The surface this binder covers is a stretch of beta strands, rich in aromatic side chains and dotted with glutamates, together with the loops and part of a helix beside it. It belongs to a YchJ-like middle NTF2-like domain-containing protein from Ignatzschineria.

The target sequence: MTTTNGSGQWHKKGKKGKKGERNTLICPCQSGCEYHDCCEPLHLGKAPLNGEQLMRSRYSAFVMGLERYLLSSWHEETRPETLTLSPEQQWFYLSVIKSCAENDQGEQYVTFEARYRENHQVYKMCEQSRFIKDSSGLLKYIDGEFIA

The starting design, a 74-residue minibinder: EEVKISEEEAEEVIEELREALRNGKAKEEQIEELLERGYLTESEVRRVRKPAKGRWGMIVFKNELVKILRERAQ

Predicted starting complex, target first:
């Protein structure tokens, strides 16, 4: 039912499962892929390949309430000291508008639009997110710029 | 000294915070106003001020403020 499904259950496929027994979840990031083939590996510790992949995994984490992942994927220079996610914010839309390759200063930019409902109103969020490697060489979210 | 507020007052301030997020109101302006109105303490300011620009940072900032306000209404 929900993007995490109505039961909150994710069936692990540790080995080839029987046909029809696989519990599949479409990834909340709107990529069209199943969660286990999209954002789940990153949520479990796989390093992001690029800014878009990282951005999609962070969006999915906001949808799913994954606070530790959001903090760990946030660059230390801008990471909030505490992070509270609101169950009242119901994310329902993501569109990646543009993804830029790493520039001369090691930065990767991703422009997207996301939408959520809160208190019976729809909010649109457009941002050009900036991603840069931290001191250990892992790509992190550092900040973003409001677009229009 | 912290002042207790009603649930109604808390929800009114929370709606102000939602509109501030929609309108792109600067984080520092919001902090100053909330301090002046007694809705934040100096220690809470340090928790919420960490520099994270952009929409994700502002959403987290608002959510922390909502948590603080609802705790005061208890």
């Amino acid at each position: 039912m929900t993007t995490t499904n109505g039961s909150g259950q994710w069936h692990k496929k540790g080995k080839k499962g029987k046909k029809g027994e696989r519990n599949t979840l479409i990834c909340p990031c709107q990529s069209g892929c199943e969660y286990h083939d999209c954002c789940e590996p990153l949520h479990l510790g796989k390093a992001p390949l690029n800014g878009e992949q990282l951005m999609r995994s962070r969006y999915s984490a906001f949808v799913m309430g994954l606070e530790r992942y959001l903090l760990s994927s946030w660059h230390e220079e801008t990471r909030p000291e505490t992070l509270t996610l609101s169950p009242e914010q119901q994310w329902f839309y993501l569109s990646v508008i543009k993804s830029c390759a790493e520039n001369d200063q090691g930065e990767q930019y991703v422009t997207f639009e996301a939408r959520y409902r809160e208190n019976h109103q729809v909010y649109k969020m457009c941002e050009q997110s900036r991603f840069i490697k931290d001191s250990s060489g892992l790509l992190k979210y550092i900040d973003g710029e409001f677009i229009a | 000294e912290e002042v207790k507020i009603s649930e109604e007052e808390a929800e009114e301030v929370i709606e102000e915070l939602r509109e501030a997020l929609r309108n792109g109101k600067a984080k520092e302006e919001q902090i100053e106003e909330l301090l002046e109105r007694g809705y934040l303490t100096e220690s809470e300011v340090r928790r919420v001020r960490k520099p994270a620009k952009g929409r994700w940072g502002m959403i987290v900032f608002k959510n922390e403020l909502v948590k603080i306000l609802r705790e005061r209404a208890q």

The binder's fourth helix lays Trp56, Ile59 and Val60 against a patch that includes the target's Phe62, Trp91 and Met125. From the first helix, Arg18 pairs with the target's Glu88 and Glu118. Every structure and outcome here comes from computation, not experiment. Each candidate is built from, and compared with, the best design so far: the incumbent.

Does W56T/I59L give the binder better affinity than the starting design has? Yes, predicted affinity improves. Binder Trp56 lay against the target's Phe62, Trp91, Phe112, Met125 and Tyr141. The much smaller threonine keeps Phe62 and Tyr141, adds Trp74, and hydrogen-bonds to Glu127 through both side chain and backbone. Binder Leu59 retains isoleucine's contacts with target Trp91 and Met125 and also reaches Tyr116. Either swap could be responsible, and both carry forward.

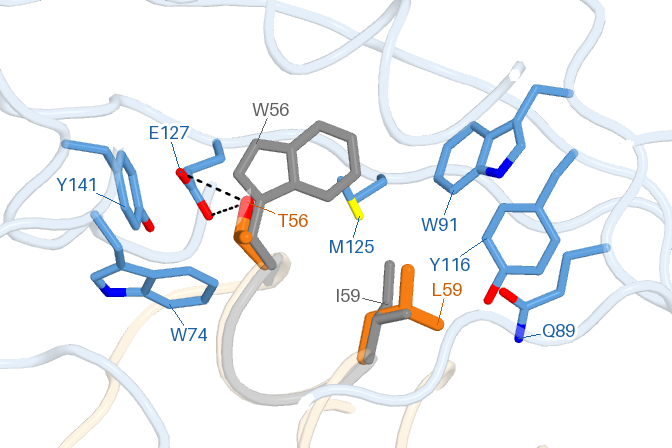
W56T/I59L near target Trp74, Trp91, Tyr116 and Glu127, with old side chains in gray, new ones in orange and target residues in blue. Here and below, any dashes link polar atoms that lie close in one sampled model; the text follows the consensus of the predictions, so the two can differ.

How would R55P/T56W change the interaction? It is predicted to weaken it. Proline, which has no backbone NH, loses the hydrogen bond from binder position 55 to target Glu127. The restored tryptophan touches more of the target's aromatic rings, including Trp91 and Phe112, but lacks threonine's side-chain bond to Glu127. Those polar links may be worth more than the extra bulk.

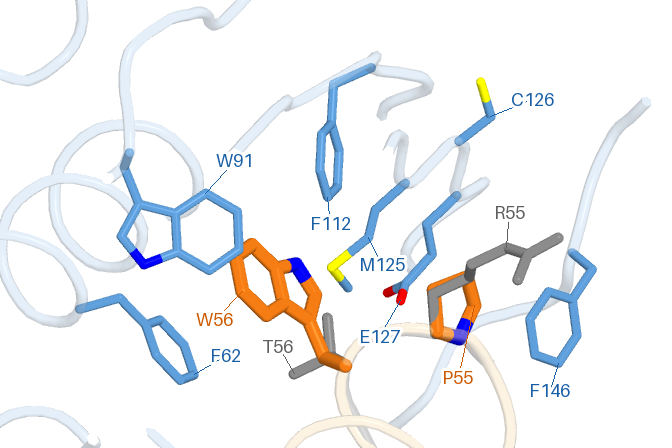
R55P/T56W with target Phe62, Trp91, Phe112 and Glu127.

With L21I/K67T, does the binder become less sticky? Yes, far less sticky in the prediction. In the incumbent, Leu21 on the first helix only grazes target Tyr116, while Lys67 on the fourth rests against target Thr84. The candidate cannot be placed reliably, so contacts offer no explanation. Both new residues are beta-branched, a shape that helices generally disfavor.

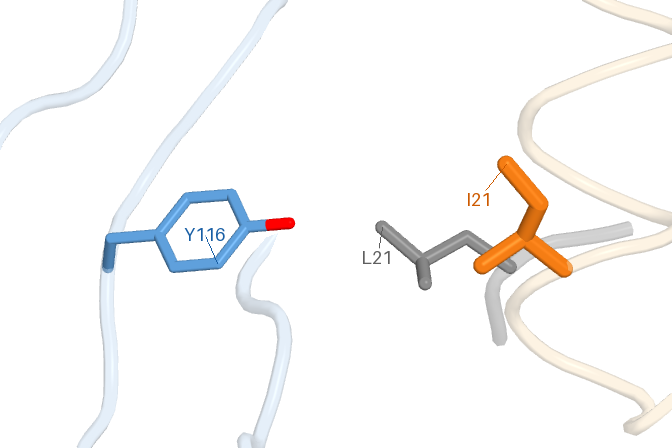
L21I beside target Tyr116, with the candidate laid onto the earlier design's pose.

Would you expect R18M/L59F to loosen the binder's hold? Yes, the modelled hold loosens greatly. Methionine at binder position 18 still touches target Tyr123, but it has no charge to pair with Glu88 and Glu118. Binder Glu15 also loses its hydrogen bond to target Asn119. Phenylalanine at 59 adds contacts with the target's Phe62 and Gln89, so the missing salt bridges look the likelier cause, though crowding is possible.

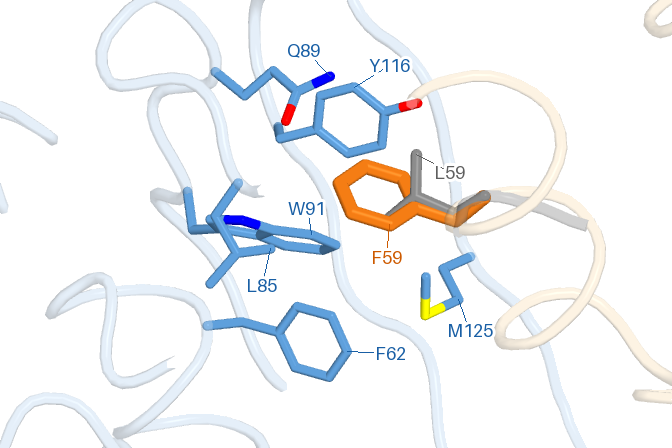
L59F among target Phe62, Gln89, Trp91 and Tyr116.

Does R55A/T56W offer better affinity than the incumbent? No, predicted affinity is poorer. This time both binder positions keep their backbone hydrogen bonds to target Glu127, and alanine still meets target Met125 and Phe146. As in R55P/T56W, tryptophan removes the hydroxyl that bonded to Glu127. Two setbacks sharing that swap suggest that threonine suits the site better.

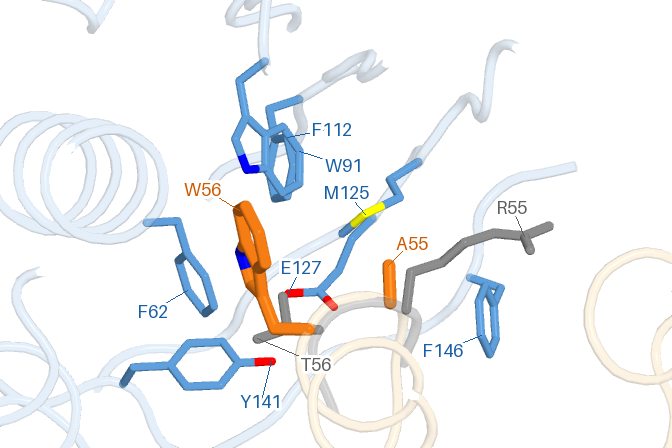
R55A/T56W with target Trp91, Met125, Glu127 and Phe146.

What would G54S/R55P do to the interaction? It would strengthen it, according to the prediction. Binder Gly54, in the loop before the fourth helix, made a backbone hydrogen bond with target Gly144. Serine instead rests against Gly144 and hydrogen-bonds to target Tyr141. Proline again gives up the backbone bond to target Glu127, but nestles against it, Met125 and Phe146. Proline often suits the start of a helix and may steady this one, though its contribution cannot be separated from serine's. Both swaps join the incumbent.

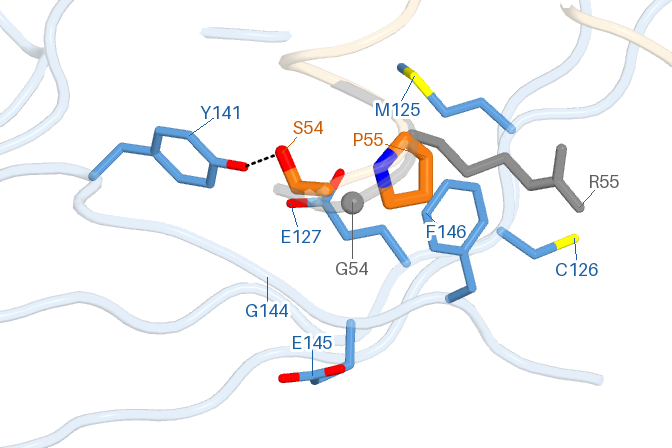
G54S/R55P beside target Met125, Glu127, Tyr141, Gly144 and Phe146.

Does E15Q/R22F make the binder less sticky? Yes, it is expected to be less sticky. Binder Arg22, on the first helix, hydrogen-bonded to the target's Gln121, Tyr123 and Val122 backbone. Phenylalanine cannot do that and lies instead against target Tyr116, Lys124, Met125 and Phe146. Binder Gln15 keeps the bond to target Asn119 and adds one to Tyr123, apparently too little compensation.

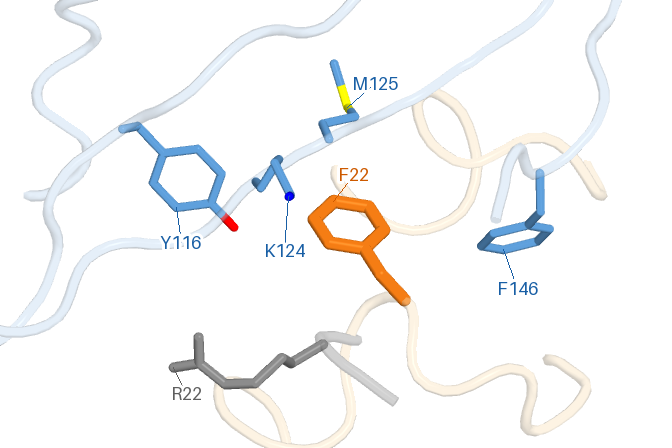
R22F near target Tyr116, Lys124, Met125 and Phe146, with the old binder laid onto the new pose.

Should R22F/I31V loosen the hold? Yes, the computed hold is much looser. Binder position 31, on the second helix, has no lasting contact with the target before or after. Phenylalanine at 22 touches only target Tyr123, and arginine's hydrogen bonds are gone again. Their loss is the visible suspect, although valine could also alter the binder's own packing.

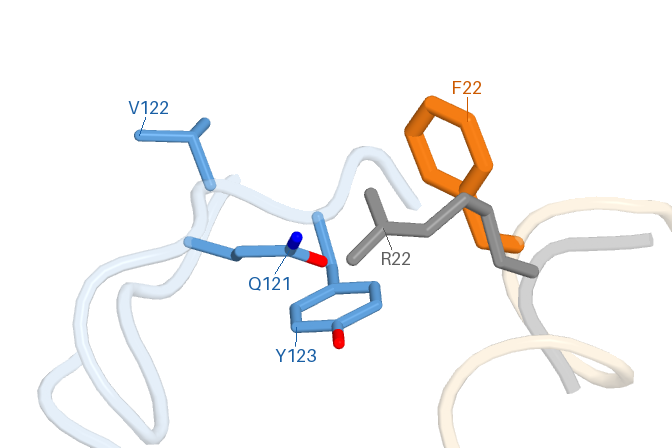
R22F beside target Gln121, Val122 and Tyr123.

Does V13L/P51G improve on the incumbent's affinity? No, predicted affinity is far poorer. Neither binder position steadily touches the target in either form, so direct contacts don't explain this. Elsewhere, binder Val60 parts from target Pro80, and binder Lys67 from target Thr84. Trading a rigid proline for glycine may slacken the loop that positions the fourth helix.

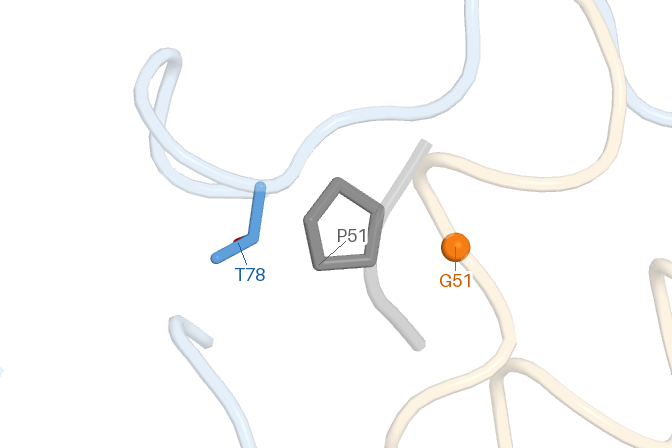
P51G near target Thr78, with the old binder laid onto the new pose.

How would K4E/R22F affect the interaction? It would weaken it sharply in the model. Binder position 4 makes no steady target contact with either charge, and here phenylalanine at 22 finds no regular partner either. Every candidate carrying R22F has fallen behind, wherever the ring settles, which points to the value of arginine's bonds to the target strand around Gln121 and Tyr123.

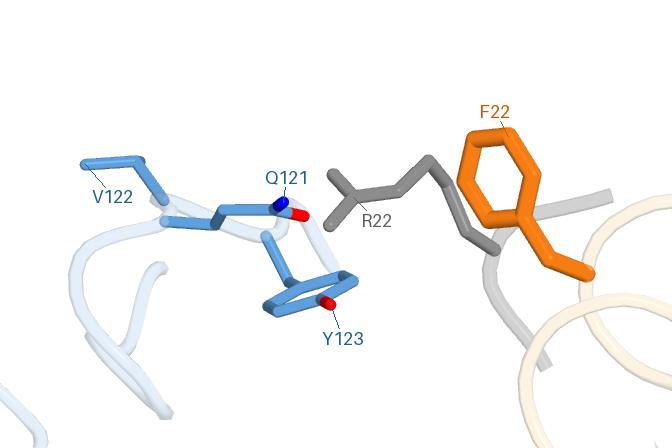
R22F with target Gln121, Val122 and Tyr123.

Is the binder less sticky with E15L/K50R? Yes, its predicted stickiness drops. Leucine at binder position 15 cannot hydrogen-bond to target Asn119 and merely brushes it. In the binder's loop, Lys50 bonded to the backbone of target Glu76 and lay along Thr78 and Arg79. Arginine shifts to the target's Arg79 backbone and Pro80, so even a swap that conserves charge can change partners. Either difference might matter.

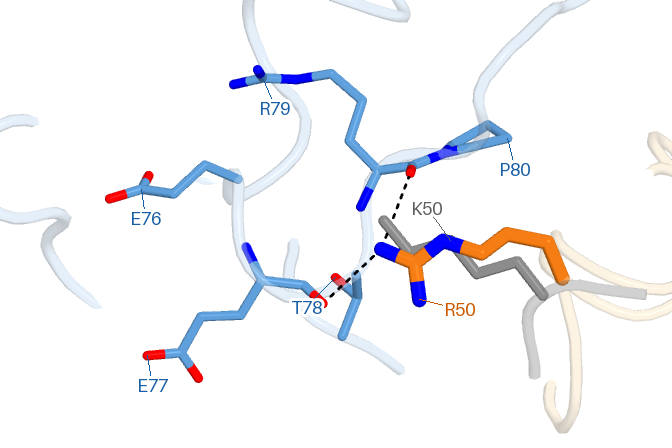
K50R along the target loop from Glu76 to Pro80.

Would R18I/K53L loosen the binder's grip? Yes, the predicted grip loosens considerably. Binder position 53 only skims target Gly144 and Phe146, whether lysine or leucine. Isoleucine at 18 loses the salt bridges to target Glu88 and Glu118, and the binder's neighboring Glu15 and Arg22 lose hydrogen bonds too. Arg18 plausibly anchors this whole stretch of the first helix.

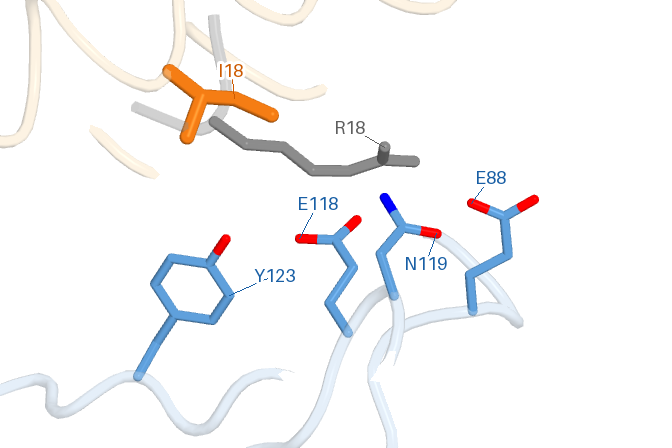
R18I near target Glu88, Glu118, Asn119 and Tyr123.

Does L59T/K62Y bring better affinity? No, computed affinity is much poorer. Binder Leu59 sat against the target's Trp91 and Tyr116, whereas the shorter, more polar threonine reaches only Met125. Further along the helix, tyrosine replaces binder Lys62's salt bridge to target Glu118 with a hydrogen bond and packing. Losing the aromatic contacts and losing the charge pair could both contribute.

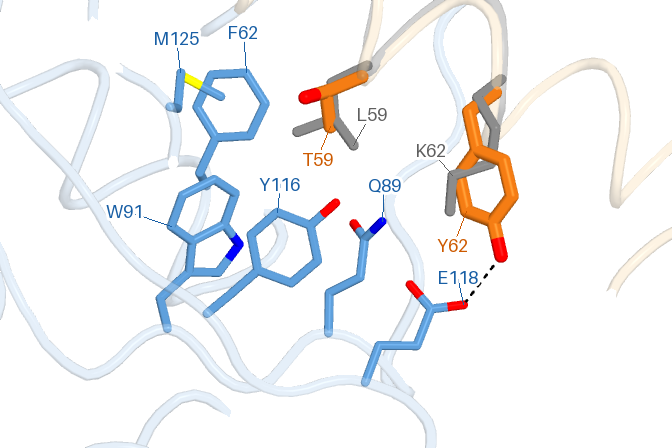
L59T/K62Y with target Trp91, Tyr116, Glu118 and Met125.

How would the interaction respond to K50Q/P55W? It is expected to weaken. Glutamine at binder position 50 touches target Pro80 but gives up lysine's contacts with Glu76, Thr78 and Arg79. Tryptophan at 55 meets the same target residues as proline and restores the backbone bond to Glu127. The visible losses point toward position 50, although proline's rigidity is gone as well.

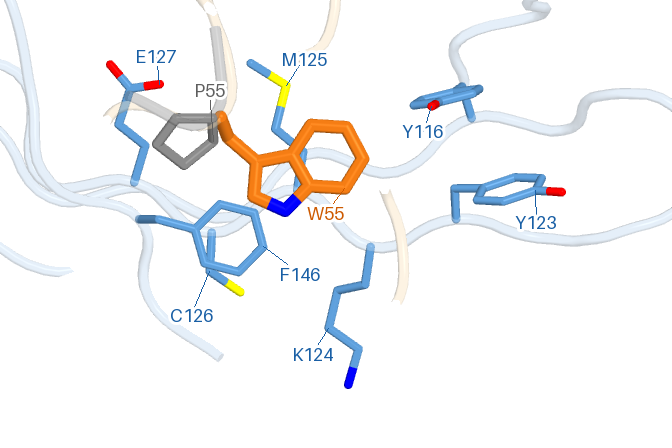
P55W beside target Met125, Glu127 and Phe146.

Does S54M/P55Y leave the binder less sticky? Yes, much less sticky, as modelled. Methionine at binder position 54 spreads over the target's Glu127, Tyr141, Asp143 and Gly144 but drops serine's hydrogen bond to Tyr141. Tyrosine at 55 bonds to the backbone of target Lys124. The added contacts don't account for the decline, but perhaps this turn into the helix needs compact residues.

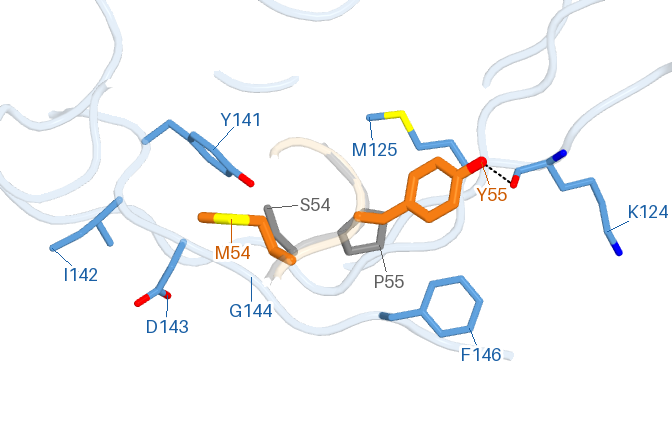
S54M/P55Y among target Lys124, Tyr141, Asp143 and Phe146.

Would you expect a looser hold from R18H/P55V? Yes, the predicted hold is far looser. Valine at binder position 55 preserves proline's contacts and adds a backbone bond to target Glu127. Histidine at 18 still touches target Glu118 and Asn119 but, being shorter and mostly neutral, makes no salt bridges. Binder Arg70 also loses its bridge to target Glu88. Lost charge pairing again seems the best explanation.

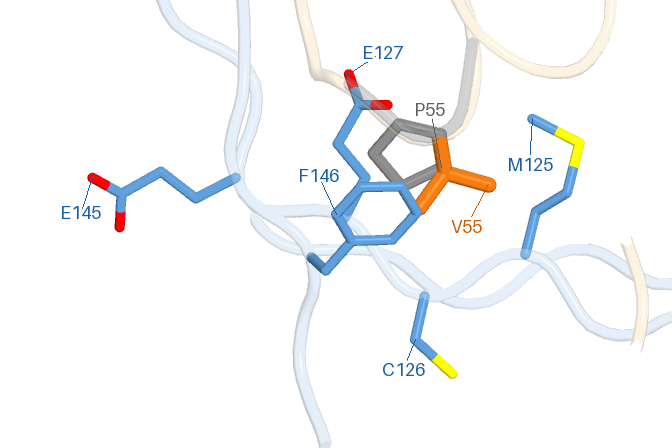
P55V with target Met125, Glu127 and Phe146.

Does M58I/L59R raise affinity above the incumbent's? No, predicted affinity falls steeply. Binder Met58 had only a glancing contact with target Phe146, while Leu59 met the target's Trp91 and Tyr116. No dependable arrangement emerges for the candidate, so its contacts are unknown. Putting a charged arginine into that aromatic patch is a reasonable guess at the cause.

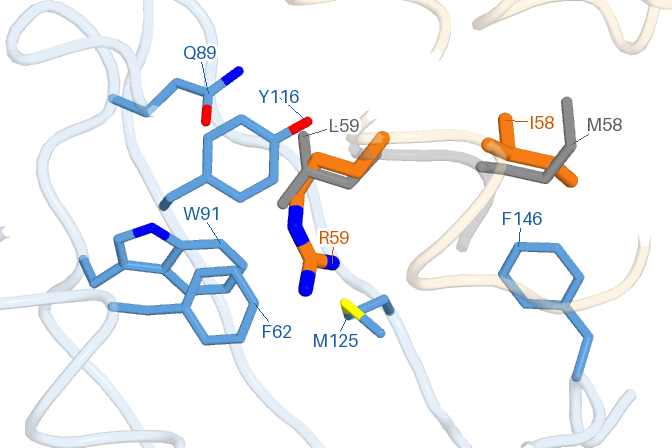
M58I/L59R near target Trp91, Tyr116 and Phe146.

How would P55W/L59H alter the interaction? The prediction is a large weakening. Histidine at binder position 59 keeps target Trp91 and Tyr116, adds Phe62, and hydrogen-bonds to Gln89 and Tyr116. Tryptophan at 55 gains the backbone bond to target Glu127. These contacts alone would not suggest a setback. Burying a polar ring may cost more than its bonds repay, and losing proline may add to that.

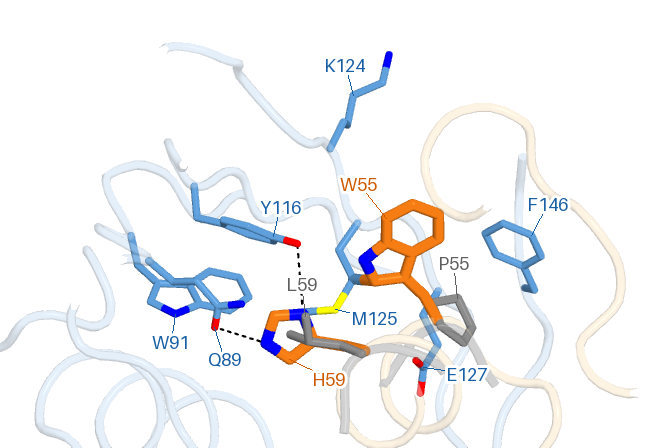
P55W/L59H with target Gln89, Trp91, Tyr116 and Glu127.

With R47P/K50E, does the binder lose stickiness? Yes, it is predicted to be less sticky. Binder Arg47 only just reached target Glu81, and Lys50 held the target loop around Glu76. Neither replacement keeps a steady contact. Glutamate may be repelled by that acidic loop, and proline could disturb the binder's third helix.

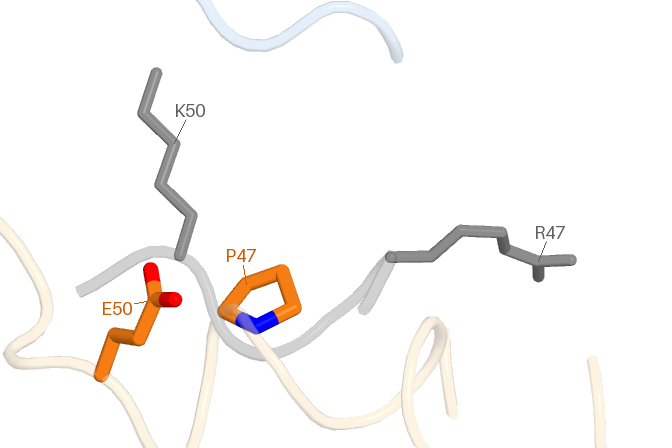
R47P/K50E with the old binder laid onto the new pose and no target residue close enough to draw.

The best design overall is the incumbent carrying G54S/R55P/W56T/I59L. It is predicted to bind far better than the starting design, and its interface is modelled with confidence.

Its sequence: EEVKISEEEAEEVIEELREALRNGKAKEEQIEELLERGYLTESEVRRVRKPAKSPTGMLVFKNELVKILRERAQ

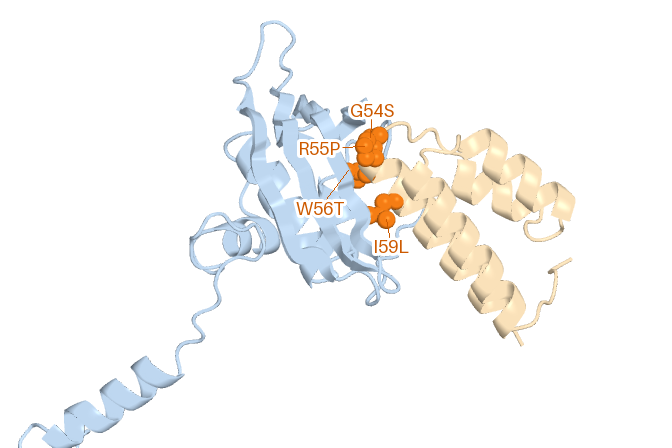
The whole final complex, with the target in pale blue, the binder in pale orange and the side chains that differ from the start as orange spheres.

The predictions favor a binder with compact residues where the fourth helix begins: Ser54 bonding to target Tyr141, Pro55 against target Met125 and Phe146, and Thr56 bonding to target Glu127. Beyond them, they favor a medium-sized hydrophobic side chain, Leu59, against target Trp91 and Tyr116. These swaps arrived in pairs, so their individual shares remain uncertain. The binder's Val60, Asn63, Glu64 and Arg70 also line the interface but were never varied.

Around that center, the predictions favor long, positively charged binder side chains: Arg18 for target Glu88 and Glu118, Arg22 for the strand from Gln121 to Tyr123, Lys50 for the Glu76 loop and, on thinner evidence, Lys62 for Glu118. They argue against replacing those residues, adding bulk at binder positions 54 to 56, or making position 59 polar or charged. Even when a larger side chain touches more of this target, the predicted binding can be worse.